Mutating an antibody Fv against a DUF2190 family protein

The target, a DUF2190 family protein from Kocuria rhizophila: MAYQSNPVFEYFNDSDRLTCLAGEDLVGKTFVKLAPSTNPQVPAVVPCAAGDRPFGVAQCDKKKGEKVTVYRRGVVSVTASAALTAGKIATAGANGKAAASTDNTGYGFVLADTANGDDAAVALAL

The starting Fv, numbered sequentially along each chain: VH: EVQLQESGPSLVKPSQTLSLTCSVTGDSVDSKRSSWIRKFPGNKLEYMGYISKSGNIYYHPSLKSRISITRDTSKNQYYLQLNSVTTEDTATYYCARSLNEYWGQGTSVTVSS VL: DIVLTQSPATLSVTPGDSVSLSCRASQSIIRALHWYQQKSHESPRLLIKYASKLLSGIPSRFSGSGSGTDFTLSINSVETEDFGMYFCQQAFEELETFGGGTKLEIK

Binding was never measured; all structures and outcomes here come from prediction.

Trial 1. VL Ile30Ala + Arg31Glu, both in CDR-L1, came out ahead of the starting design in the prediction and became the baseline. The start had no reliable placement on the target, whereas this variant did. The mutations trimmed a hydrophobic side chain and reversed a charge, but neither new residue touched the target consistently, so direct contacts did not explain the gain.

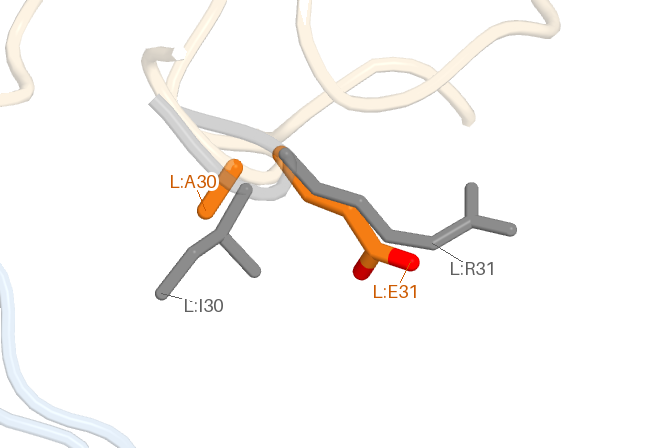
VL Ile30Ala + Arg31Glu, with old side chains gray and new ones orange; target residues, blue in the close-ups, lie too far away to appear here. In every panel, a dashed line is a polar contact in that particular model; the description keeps to bonds found in a majority of the models.

Trial 2. VL Ala91Leu, in CDR-L3, was predicted to leave binding about the same, and the baseline stayed. Both residues hydrogen-bonded to target Asn116 through their backbone, and the larger side chain added no contact.

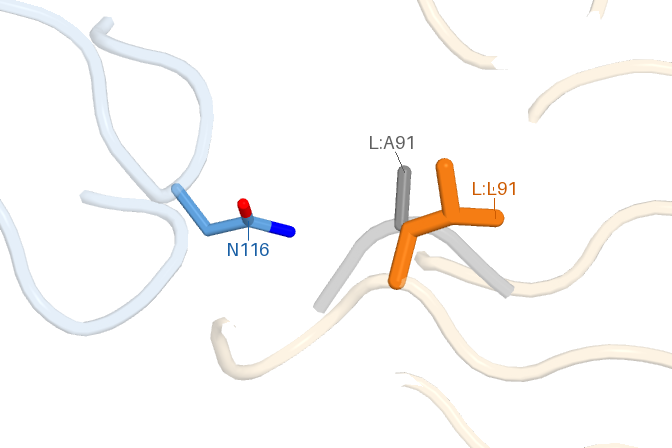
VL Ala91Leu with target Asn116.

Trial 3. VH Arg33Trp + VL Glu93His was predicted to impair binding severely and was discarded. In CDR-H1, VH Arg33 had formed a salt bridge with target Asp118 and a hydrogen bond to the backbone of target Asn116. In CDR-L3, the backbone of VL Glu93 had also bonded to that asparagine. The variant had no dependable pose. Tryptophan is bulky and cannot form a salt bridge, although either mutation could have been responsible.

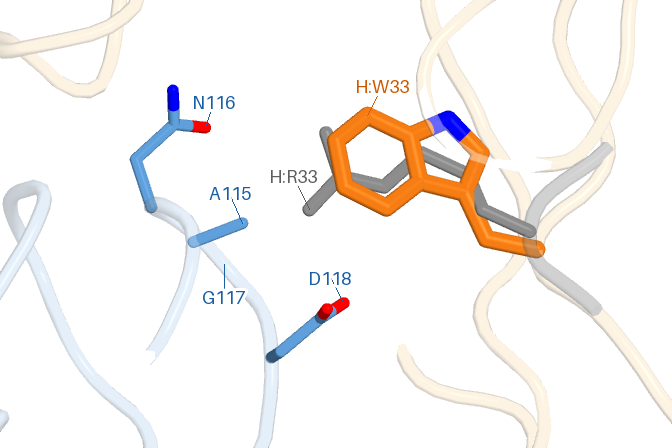
VH Arg33Trp laid onto the baseline pose, with target Ala115, Asn116, Gly117 and Asp118.

Trial 4. VH Tyr50Phe + VL Lys53Thr fell far behind in the prediction and was dropped. VH Tyr50, in CDR-H2, had rested against target Gly117, while VL Lys53, in CDR-L2, had no lasting contact. The variant could not be placed reliably. Phenylalanine keeps the ring, so the missing hydroxyl may have mattered, but the lost lysine charge could not be excluded.

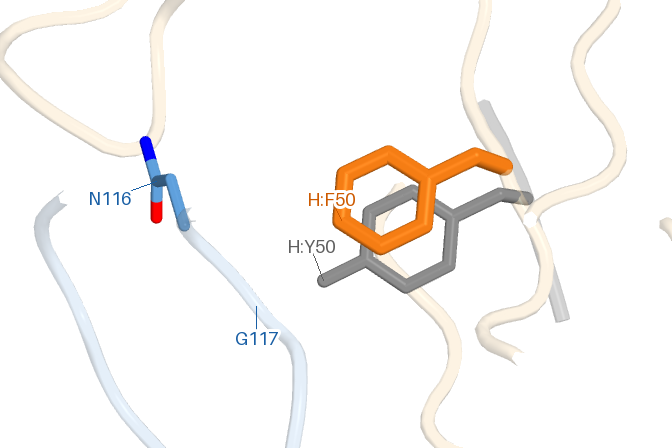
VH Tyr50Phe with target Asn116 and Gly117.

Trial 5. VH Arg33Tyr + VL Glu94Asp was predicted to impair binding greatly, leaving the baseline in place. Two salt bridges were at stake: VH Arg33 with target Asp118, and VL Glu94 with target Lys97. This CDR-L3 glutamate had also packed against target Asn116 and Gly117. Tyrosine lacks the charge and aspartate has a shorter reach, either of which might explain why no clear pose emerged.

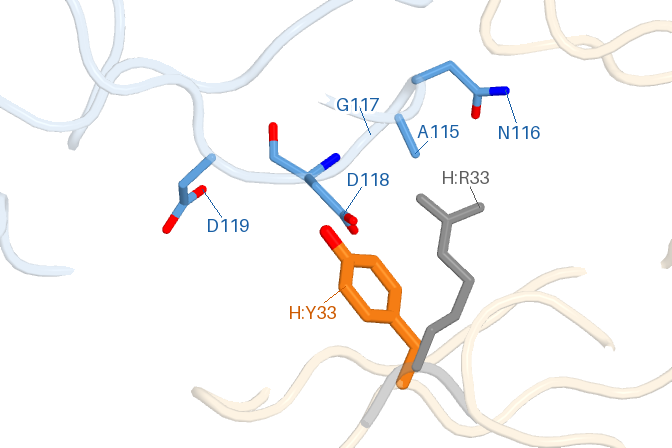
VH Arg33Tyr laid onto the baseline pose, with target residues Ala115 through Asp119.

Trial 6. VL Phe92Val + Glu93Tyr came out far behind in the prediction and was set aside. Both CDR-L3 residues had bonded through their backbone, VL Phe92 to the backbone of target Ala83 and VL Glu93 to target Asn116. Such bonds can survive a side-chain change, so the loss of a defined pose may have reflected altered loop shape or crowding.

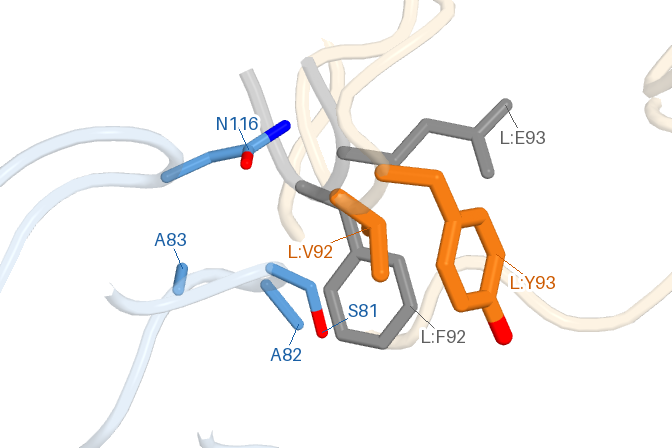
VL Phe92Val + Glu93Tyr with target Ser81, Ala82, Ala83 and Asn116.

Trial 7. VL Ala91Ser + Glu93Asn was predicted to impair binding and was not kept. Both original residues had made backbone hydrogen bonds to target Asn116, and the variant's placement became uncertain. The old contacts offered no clear reason why these modest polar substitutions did harm.

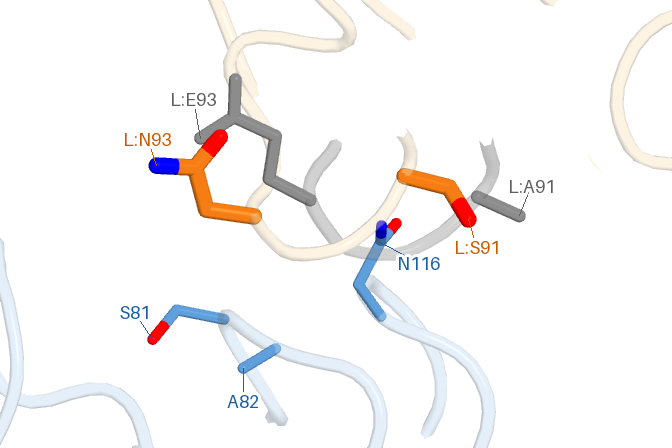
VL Ala91Ser + Glu93Asn with target Ser81, Ala82 and Asn116.

Trial 8. VH Arg33His + VL Ser28Gly was predicted to improve binding and became the baseline. VH His33 gave up the salt bridge with target Asp118, but kept the bond to the backbone of target Asn116 and packed against target Ala115 and Asn116. In CDR-L1, VL Gly28 grazed target Thr102, where serine had made no regular contact.

The pose also shifted. VH Tyr50 and Ser52 gained hydrogen bonds to the backbone of target Gly117, and the tyrosine now packed against target Asn116. VH Ser54 lost its bonds to target Lys29 and Asp119, and VH Asn56 its bond to target Lys29. A compact ring that can hydrogen-bond may suit this target loop, though the two mutations could not be credited separately.

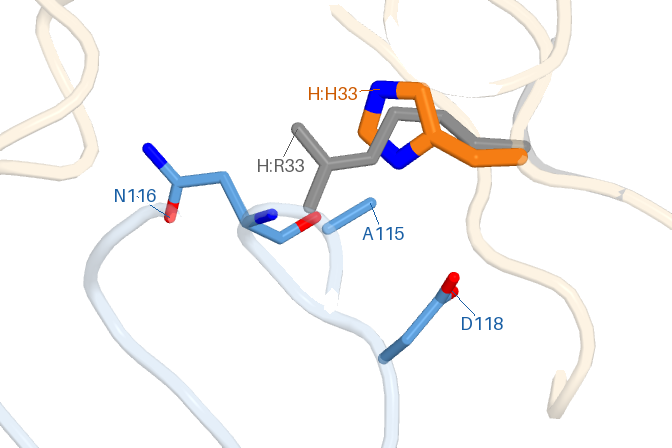
VH Arg33His with target Ala115, Asn116 and Asp118, the old binder laid onto the new pose.

Trial 9. VH Tyr50Ile + VH Lys53Arg + VL Glu93Ile trailed far behind in the prediction and was discarded. VH Tyr50 had packed against target Asn116 and Gly117 and bonded to the glycine's backbone. VH Lys53, also in CDR-H2, had held target Asp118 by packing and a backbone bond, and VL Glu93 had bonded to target Asn116. No trustworthy pose remained. Isoleucine lacks the tyrosine's ring and hydroxyl, a plausible but unisolated cause.

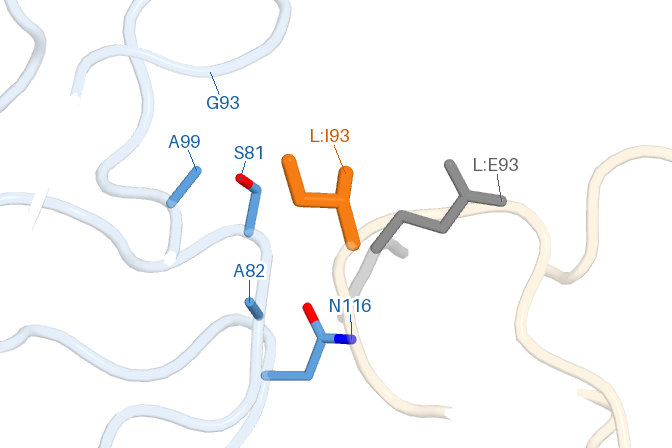
VL Glu93Ile laid onto the baseline pose, with target Ser81, Ala82, Gly93, Ala99 and Asn116.

Trial 10. VH His33Arg + VL Ala91Ser + VL Glu93Asn was predicted to impair binding sharply, so the baseline stood. VH His33 had lain against target Ala115 and Asn116, and the backbones of VL Ala91 and Glu93 had bonded to target Ala83 and Asn116, respectively. The variant had no settled pose. Arginine had been tolerated earlier, whereas the VL pair had already fared poorly, which cast suspicion on that pair.

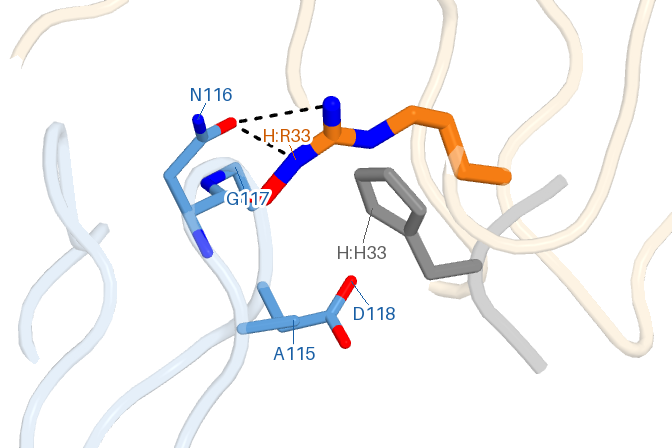
VH His33Arg with target Ala115, Asn116, Gly117 and Asp118.

Trial 11. VL Ala91Ser alone came out far behind in the prediction and was dropped. Alanine had made a backbone-to-backbone hydrogen bond with target Ala83, and with serine the pose was no longer reliable. One added hydroxyl thus sufficed for a large loss in this setting, although the contacts did not reveal why.

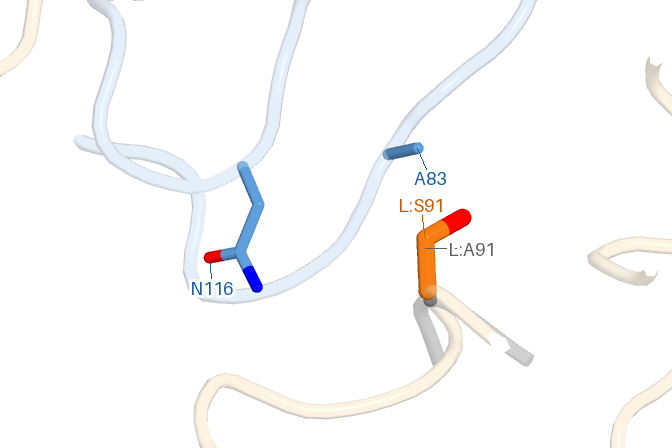
VL Ala91Ser with target Ala83 and Asn116.

Trial 12. VH Leu99Gln + VL Ala91Ser was predicted to impair binding heavily and was not adopted. VH Leu99, in CDR-H3, had packed against target Ala115, and VL Ala91 had bonded to target Ala83. Placement was again uncertain. Serine alone could account for this, so the trial showed only that glutamine did not rescue it.

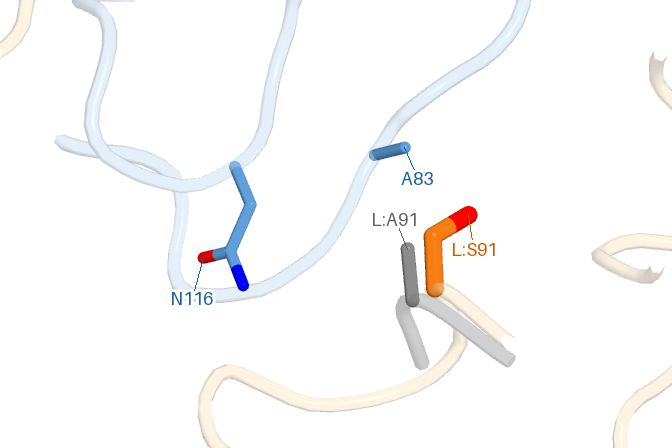
VL Ala91Ser beside target Ala83 and Asn116.

Trial 13. VH Leu99Gln + VL Ala32Leu + VL Ala91Ser came out ahead in the prediction, and all three entered the baseline. VH Gln99 preserved the packing against target Ala115. VL Ser91 kept the backbone bond with target Ala83 and also packed against it. In CDR-L1, VL Ala32 had only brushed target Ala83, whereas leucine lightly touched target Ala82, Ala83 and Ala100. Elsewhere, VL Tyr50 lost its packing and hydrogen bond with target Leu84, and VL Lys53 lost a salt bridge with target Asp113.

Only VL Ala32Leu separated this variant from the previous one, so it made the difference in this combination. The larger hydrophobic side chain may have filled space beside the target's alanines or steadied neighboring CDR-L3.

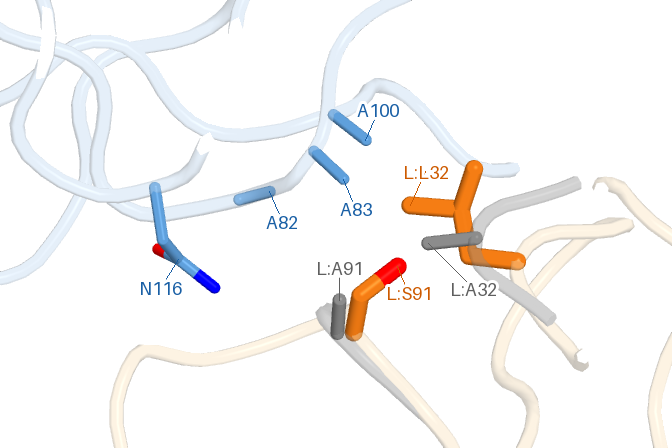
VL Ala32Leu + Ala91Ser with target Ala82, Ala83, Ala100 and Asn116.

Trial 14. VL Glu31Tyr + Glu94Lys was predicted to impair binding drastically and was discarded. In the baseline, VL Glu31 formed a salt bridge with target Lys88, and VL Glu94 formed another with target Lys97 while packing against target Ser81. The variant lacked a credible pose, probably because both acids were gone and the new lysine would repel target Lys97.

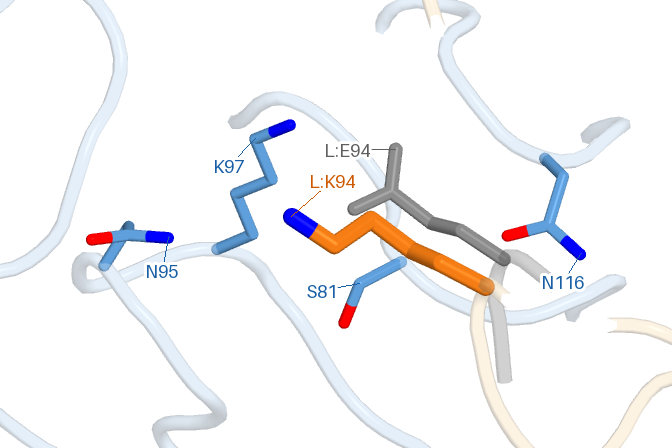
VL Glu94Lys laid onto the baseline pose, with target Ser81, Asn95, Lys97 and Asn116.

Trial 15. VH His33Ser + VL Glu93Tyr finished far behind in the prediction, and the baseline was retained. Both original residues had hydrogen-bonded to target Asn116, and the histidine had packed against it and target Ala115. No firm pose was found. Serine may be too short to replace the ring, but VL Glu93Tyr had also featured in the loss in trial 6.

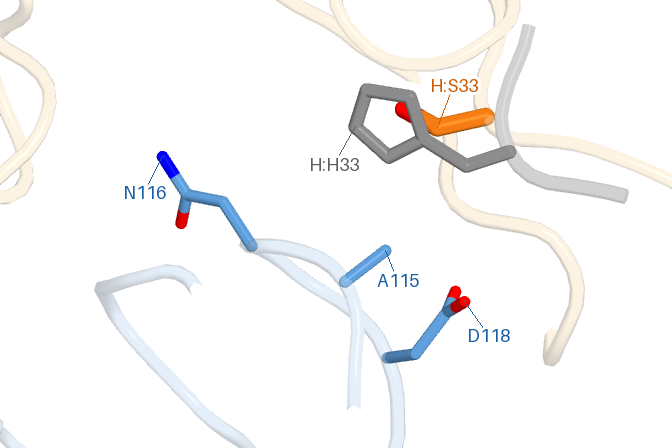
VH His33Ser with target Ala115, Asn116 and Asp118.

Trial 16. VL Glu93Asn alone was predicted to improve binding and was kept. The backbone hydrogen bond to target Asn116 persisted, so no new contact explained the gain. A shorter, neutral side chain may have suited the loop better. Its earlier losses had both come alongside VL Ala91Ser and without VL Leu32.

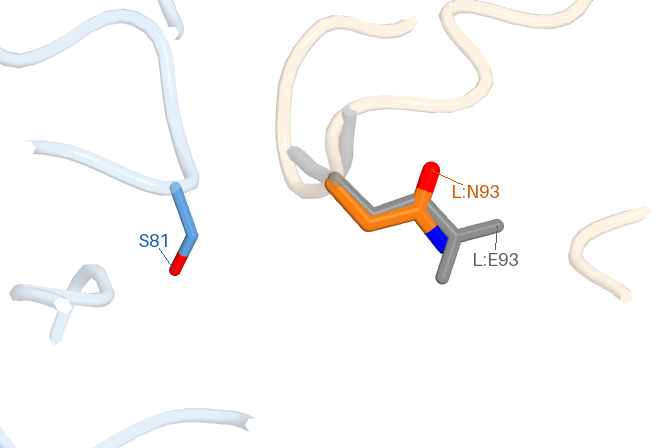
VL Glu93Asn with target Ser81.

This last variant was the best overall, far ahead of the start in the prediction and with a confidently modelled interface: VH: EVQLQESGPSLVKPSQTLSLTCSVTGDSVDSKHSSWIRKFPGNKLEYMGYISKSGNIYYHPSLKSRISITRDTSKNQYYLQLNSVTTEDTATYYCARSQNEYWGQGTSVTVSS VL: DIVLTQSPATLSVTPGDSVSLSCRASQGIAELLHWYQQKSHESPRLLIKYASKLLSGIPSRFSGSGSGTDFTLSINSVETEDFGMYFCQQSFNELETFGGGTKLEIK

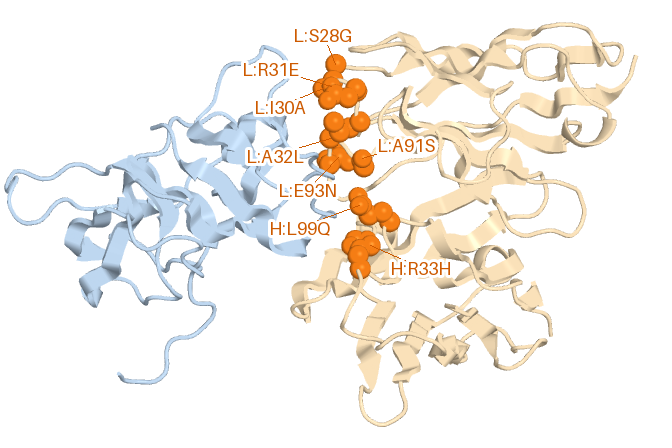
The final complex, with the target pale blue, the binder pale orange and side chains that differ from the start as orange spheres.

The predictions favor a binder that grips the target from Ala115 to Asp118, largely by packing and backbone hydrogen bonds. VH His33 supplied a compact polar ring against target Ala115 and Asn116, and VH Gln99 added packing on the alanine. VH Tyr50, Ser52 and Asn56 offered polar side chains to the backbone of target Gly117, while VH Lys53 lay against target Asp118. A short, neutral asparagine was preferred at VL 93, whose backbone joined VL Glu96 in bonding to target Asn116.

On the target's other flank, the predictions favor acids at VL 31 and 94, facing target Lys88 and Lys97. Aromatic rings covered its small residues, with VL Tyr50 on target Ala83 and Thr85, and VL Phe92 on target Ala100 and Thr102. VL Ser91 bonded to target Ala83 but was favored only with the hydrophobic VL Leu32.

The clearest thing to avoid is that serine without the leucine. The predictions also argue against large aromatics or serine at VH 33, replacing VH Tyr50 or VL Phe92, bulky residues at VL 93, and removing, shortening or reversing the acids that meet the target's lysines, although these changes were tested only in combination.